Q: How does a binder grip a site where an acidic strand, with backbone groups to pair and hydrophobic side chains to cover, lies beside a polar helix? The target is a transcription regulator AsnC/Lrp ligand binding domain-containing protein, and the binder is a nanobody.

Target sequence: MVTAIVFVNAETDRIPEVAQEIADLDGVTEVYSVTGAIDLVAMVRVRELDDLSAVVSDRLNKVGGIIETETHIAFRAFSKHDLEAAFSLGS

Starting nanobody: QVQLVESGGGLVQAGGSLRLSCAASGFTVSPYTIAWFRRAPGKEREFVAAIFGSGGSQYYTDSVKGRFTISRDHAKNTVSLQMNSLRPEDTAVYYCARLKPFTFSRRPKRYDYWGQGTRVTVSA

A: It has to match charge, hydrogen bonding and shape together. The structures and outcomes here are computed predictions, with no binding measurements behind them. Numbering runs sequentially along each chain, without an antibody scheme. The binder's CDR3 loop follows the target strand from Ile67 to Ile73, while CDR2 faces the helix bearing Ser57, Asp58, Asn61 and Lys62. Each mutant is built on and compared with the baseline, the best design so far.

Q: How does R110A fare against the starting design?

A: It is predicted to fare worse. Binder Arg110 in CDR3 forms salt bridges with target Glu68 and Glu70 and hydrogen-bonds to the Thr69 backbone. Alanine can do none of this, which probably explains the loss, though the mutant cannot be placed reliably.

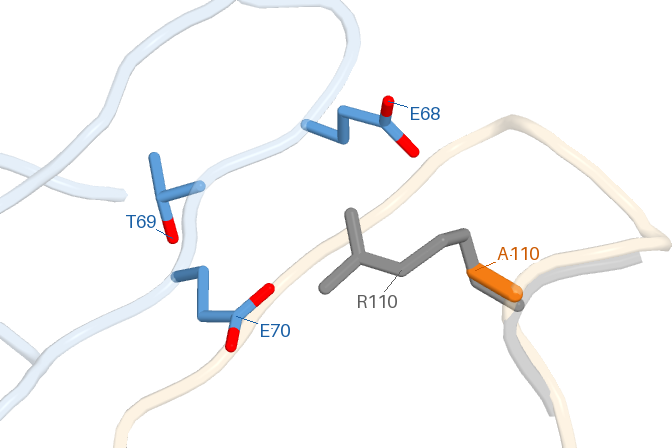
R110A is shown near target Glu68, Thr69 and Glu70, with the old side chain gray, the new one orange and target residues blue. Dashes in these pictures mark polar contacts in a single prediction; only those that persist from model to model count as bonds in the text.

Q: Is F52R/S105K expected to increase affinity?

A: No, a decrease is expected. Binder Phe52 in CDR2 rests against target Ser57 and Asn61, and Ser105 in CDR3 hydrogen-bonds to target Glu68. Long cationic side chains may fit these spots poorly, but their positions are uncertain and neither substitution can be singled out.

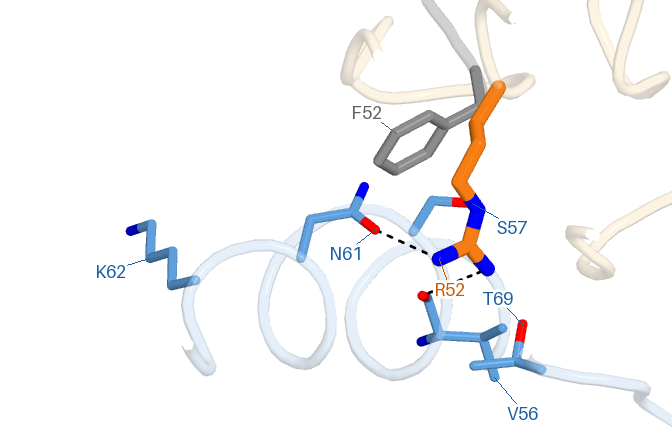
F52R is shown near target Ser57, Asn61 and Lys62.

Q: Does S57Y leave binding unchanged?

A: No, predicted binding goes down. The binder's own Ser57, in CDR2, hydrogen-bonds to target Asp58. Tyrosine carries its hydroxyl much farther out and may be too large, although there is no dependable structure to confirm that.

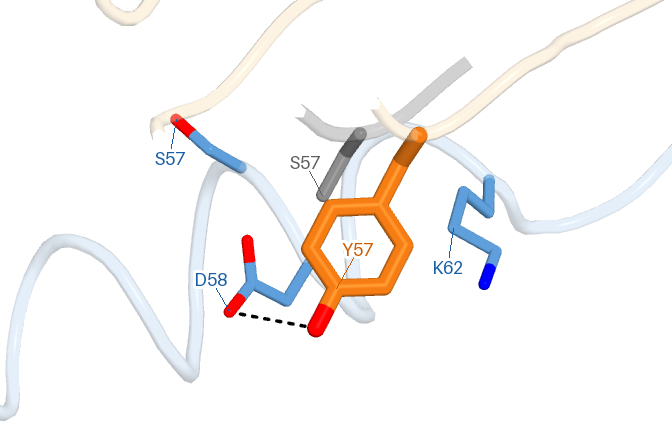
S57Y is shown beside target Ser57, Asp58 and Lys62.

Q: With T103R, does the binder become less sticky?

A: No, it is predicted to become far stickier. Thr103 in CDR3 only grazes the target, whereas arginine lies against target Glu70 and forms a salt bridge, the likely source of the gain. Binder Lys100 gives up its own bridge to Glu70. Binder Phe102 gains a backbone-to-backbone hydrogen bond with target Thr71 while losing contact with Leu52 and Ser53. T103R enters the baseline.

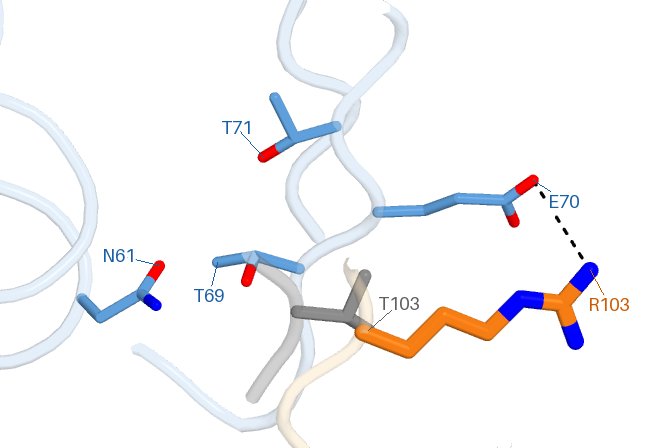
T103R is shown with target Asn61, Thr69, Glu70 and Thr71.

Q: What is the verdict on R106I: tighter, looser or the same?

A: About the same, as modelled. Arg106 in CDR3 hydrogen-bonds to the backbone of target Ile66. Isoleucine trades that bond for packing against target Ile67, and the backbone pairing with Ile67 survives. The exchange appears even, and the baseline keeps arginine.

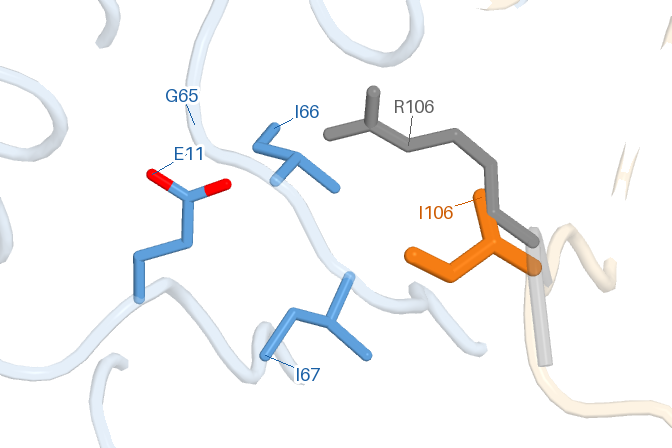
R106I is shown with target Glu11, Ile66 and Ile67.

Q: How does S57N compare with the baseline?

A: It fares worse in the prediction. Binder Ser57 touches target Ser57 and hydrogen-bonds to Asp58. Asparagine bonds instead to the side chain and backbone of target Ser57, which apparently does not make up for serine's fit.

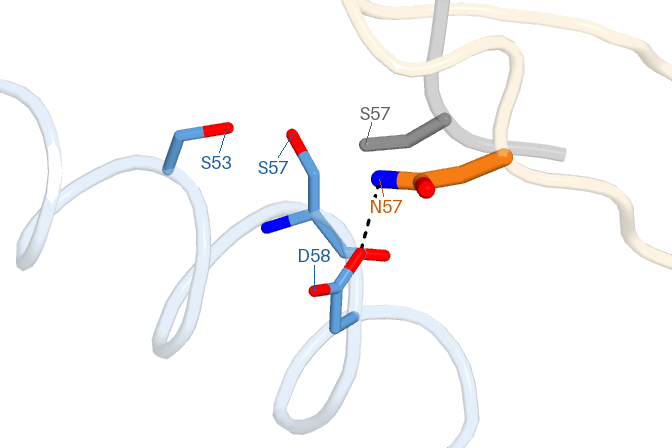
S57N is shown near target Ser53, Ser57 and Asp58.

Q: Should S57T/S105E raise affinity?

A: No, a large decrease is expected. The two binder serines hydrogen-bond to target Asp58 and Glu68, respectively. Threonine's extra methyl may crowd the helix, and glutamate may repel Glu68. The mutant's placement is unresolved, as is each substitution's share of the loss.

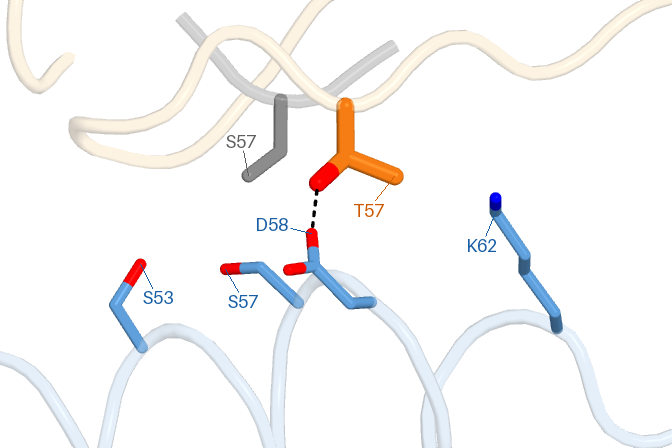
S57T is shown near target Ser57, Asp58 and Lys62.

Q: Is binding unchanged by S57D/F102T?

A: No, computed binding drops sharply. Aspartate would put a negative charge where binder Ser57 meets target Asp58. Threonine removes the CDR3 ring that covers target Thr71 and Ile73. Either could hurt, but no trustworthy arrangement emerges for the pair.

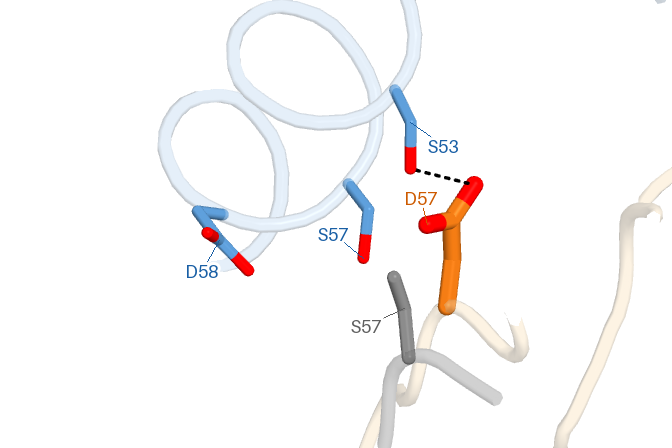
S57D is shown beside target Ser53, Ser57 and Asp58.

Q: Does F52R alone make the binder less sticky?

A: Yes, it is predicted to be less sticky. The phenylalanine's packing against target Ser57 and Asn61 gives way to glancing contacts, although binder Tyr59 gains contact with Asn61. Arginine seems to bring bulk and charge without finding a partner.

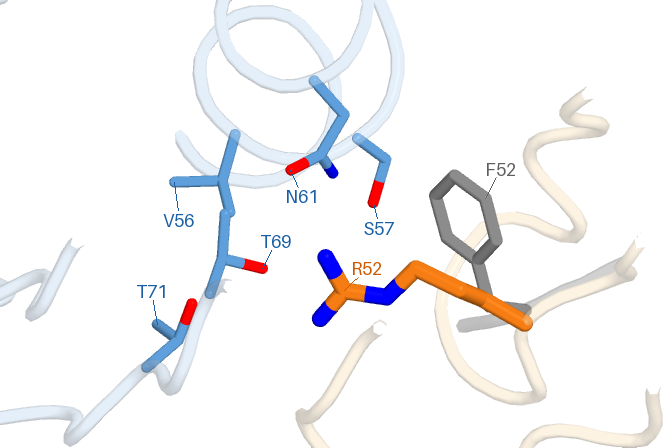
F52R is shown among target Val56, Ser57, Asn61, Thr69 and Thr71.

Q: Is R103L/F104H tighter, looser or the same?

A: Far looser, by prediction. Leucine cannot keep binder Arg103's salt bridge to target Glu70. Neighbouring Phe104 pairs its backbone with target Thr69, which histidine could also do in principle, though its ring is smaller and more polar. The new contacts are uncertain, and both substitutions may contribute.

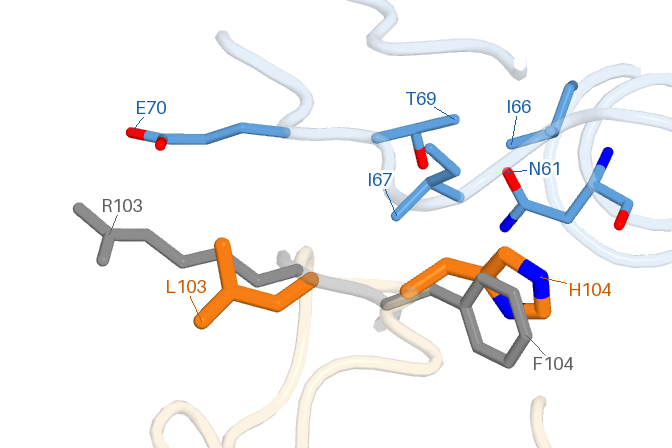
R103L/F104H is shown with target Asn61, Ile66, Thr69 and Glu70.

Q: How does F104Q/R106I fare?

A: Far worse in the model, with no reliable bound structure. These binder positions pair with the backbones of target Thr69 and Ile67. Since R106I alone changes little, suspicion falls on glutamine at 104. An aromatic ring there may help seat the loop along the strand.

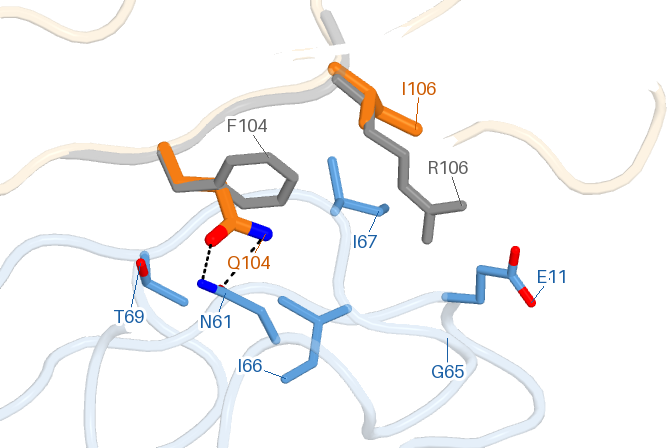
F104Q/R106I is shown with target Asn61, Ile66, Ile67 and Thr69.

Q: Is S54G/R106I expected to increase affinity?

A: Yes, an increase is expected, and both substitutions join the baseline. Ile106 again swaps the bond to target Ile66 for packing against Ile67. Binder Ser57 also settles against target Asp58, and binder Phe104 against target Asn61. As R106I alone is about neutral, Gly54 seems to matter, by itself or in combination. Position 54 in CDR2 has no lasting target contact before or after, so direct contacts do not explain its role.

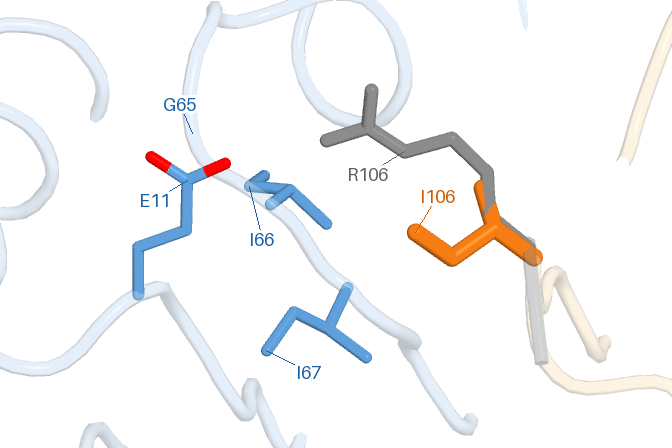
R106I is shown beside target Gly65, Ile66 and Ile67.

Q: Does F52S leave binding unchanged?

A: No, predicted binding goes up, and F52S is carried forward. Serine gives up the ring's packing against target Ser57 and Asn61, but binder Tyr59 now lies against Asn61 and hydrogen-bonds to it and to the target Ser57 backbone. A small residue may give Tyr59 room that neither phenylalanine nor arginine allows. That apparently outweighs losing binder Ser57's packing against target Asp58 and a bond from the binder's Gln58 backbone to target Lys62.

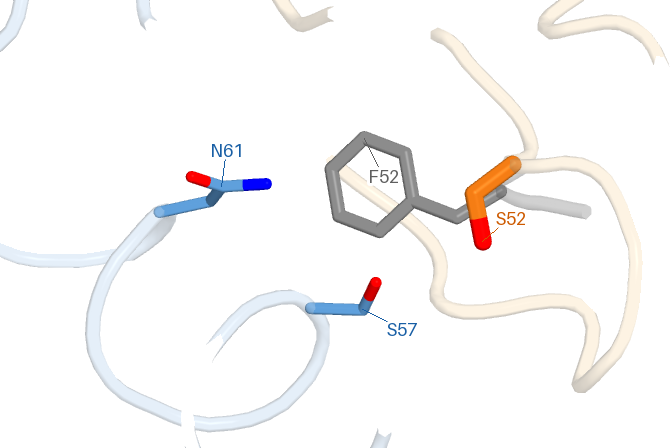
F52S is shown with target Ser57 and Asn61.

Q: With R103Y/F104Y, is the binder less sticky?

A: Yes, less sticky as computed. Binder Tyr103 still touches target Glu70, but a hydrogen bond replaces the salt bridge. Binder Tyr104 keeps phenylalanine's contacts with target Asn61, Ile66 and Thr69. The lost charge is a plausible cause, though the pair leaves a cost from Tyr104 possible.

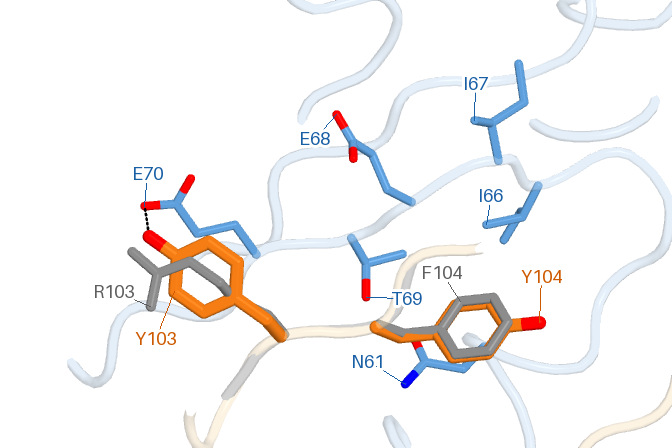
R103Y/F104Y is shown near target Asn61, Ile66, Thr69 and Glu70.

Q: What is the verdict on Y59T/I106V?

A: Much looser binding is predicted. Binder Thr59 only brushes target Lys62, losing tyrosine's packing and hydrogen bonds along the helix, while binder Ser57 regains packing against target Asp58. Val106 keeps isoleucine's contacts with target Ile67. The contacts suggest that threonine is too short, but neither substitution is isolated.

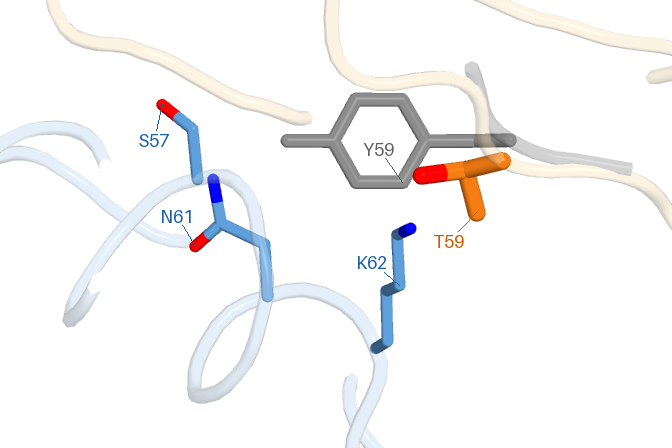
Y59T is shown with target Ser57, Asn61 and Lys62.

Q: How does S57N fare on the present baseline?

A: It is predicted to fare worse. Asparagine keeps the hydrogen bond to target Asp58 and adds packing there, but binder Tyr59 loses its bond to target Asn61. The larger side chain may disturb how CDR2 sits on the helix.

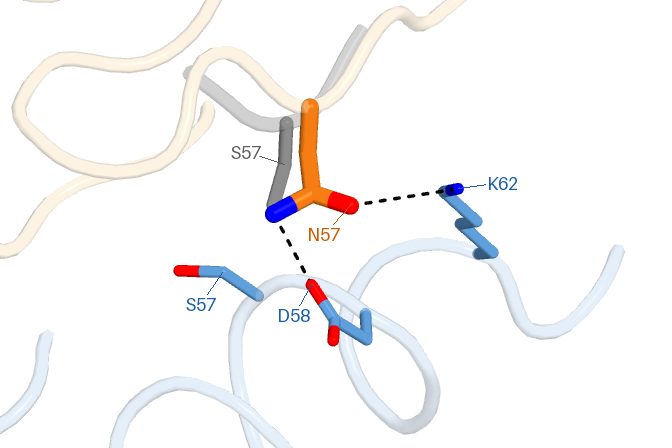
S57N is shown beside target Ser57, Asp58 and Lys62.

Q: Which design ranks best overall?

A: The one carrying F52S/S54G/T103R/R106I, which is predicted to bind far better than the start.

Its sequence: QVQLVESGGGLVQAGGSLRLSCAASGFTVSPYTIAWFRRAPGKEREFVAAISGGGGSQYYTDSVKGRFTISRDHAKNTVSLQMNSLRPEDTAVYYCARLKPFRFSIRPKRYDYWGQGTRVTVSA

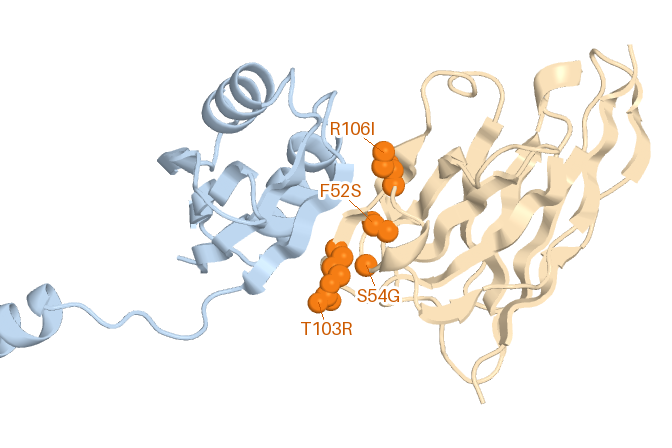
The whole final complex shows the target in pale blue, the binder in pale orange and the side chains differing from the start as orange spheres.

Q: What does this target want from a binder?

A: Along the strand, the predictions favor backbone pairing from binder positions 102, 104 and 106 to target Thr71, Thr69 and Ile67, with phenylalanines at 102 and 104 supplying packing. Position 106 accepts isoleucine or arginine. The target's acids are met by binder Arg103 at Glu70, and by Ser105, Arg107 and Arg110 at Glu68.

At the helix, they favor binder Tyr59 with small neighbours: serines at 52 and 57, plus glycine at 54, seen only together with Ile106. They disfavor enlarging 57, placing arginine at 52 or removing Arg110. Less certainly, because the evidence comes from paired substitutions, they argue against facing the target's acids with more acids, neutralizing 103, or giving up the large aromatic side chains at 59, 102 and 104.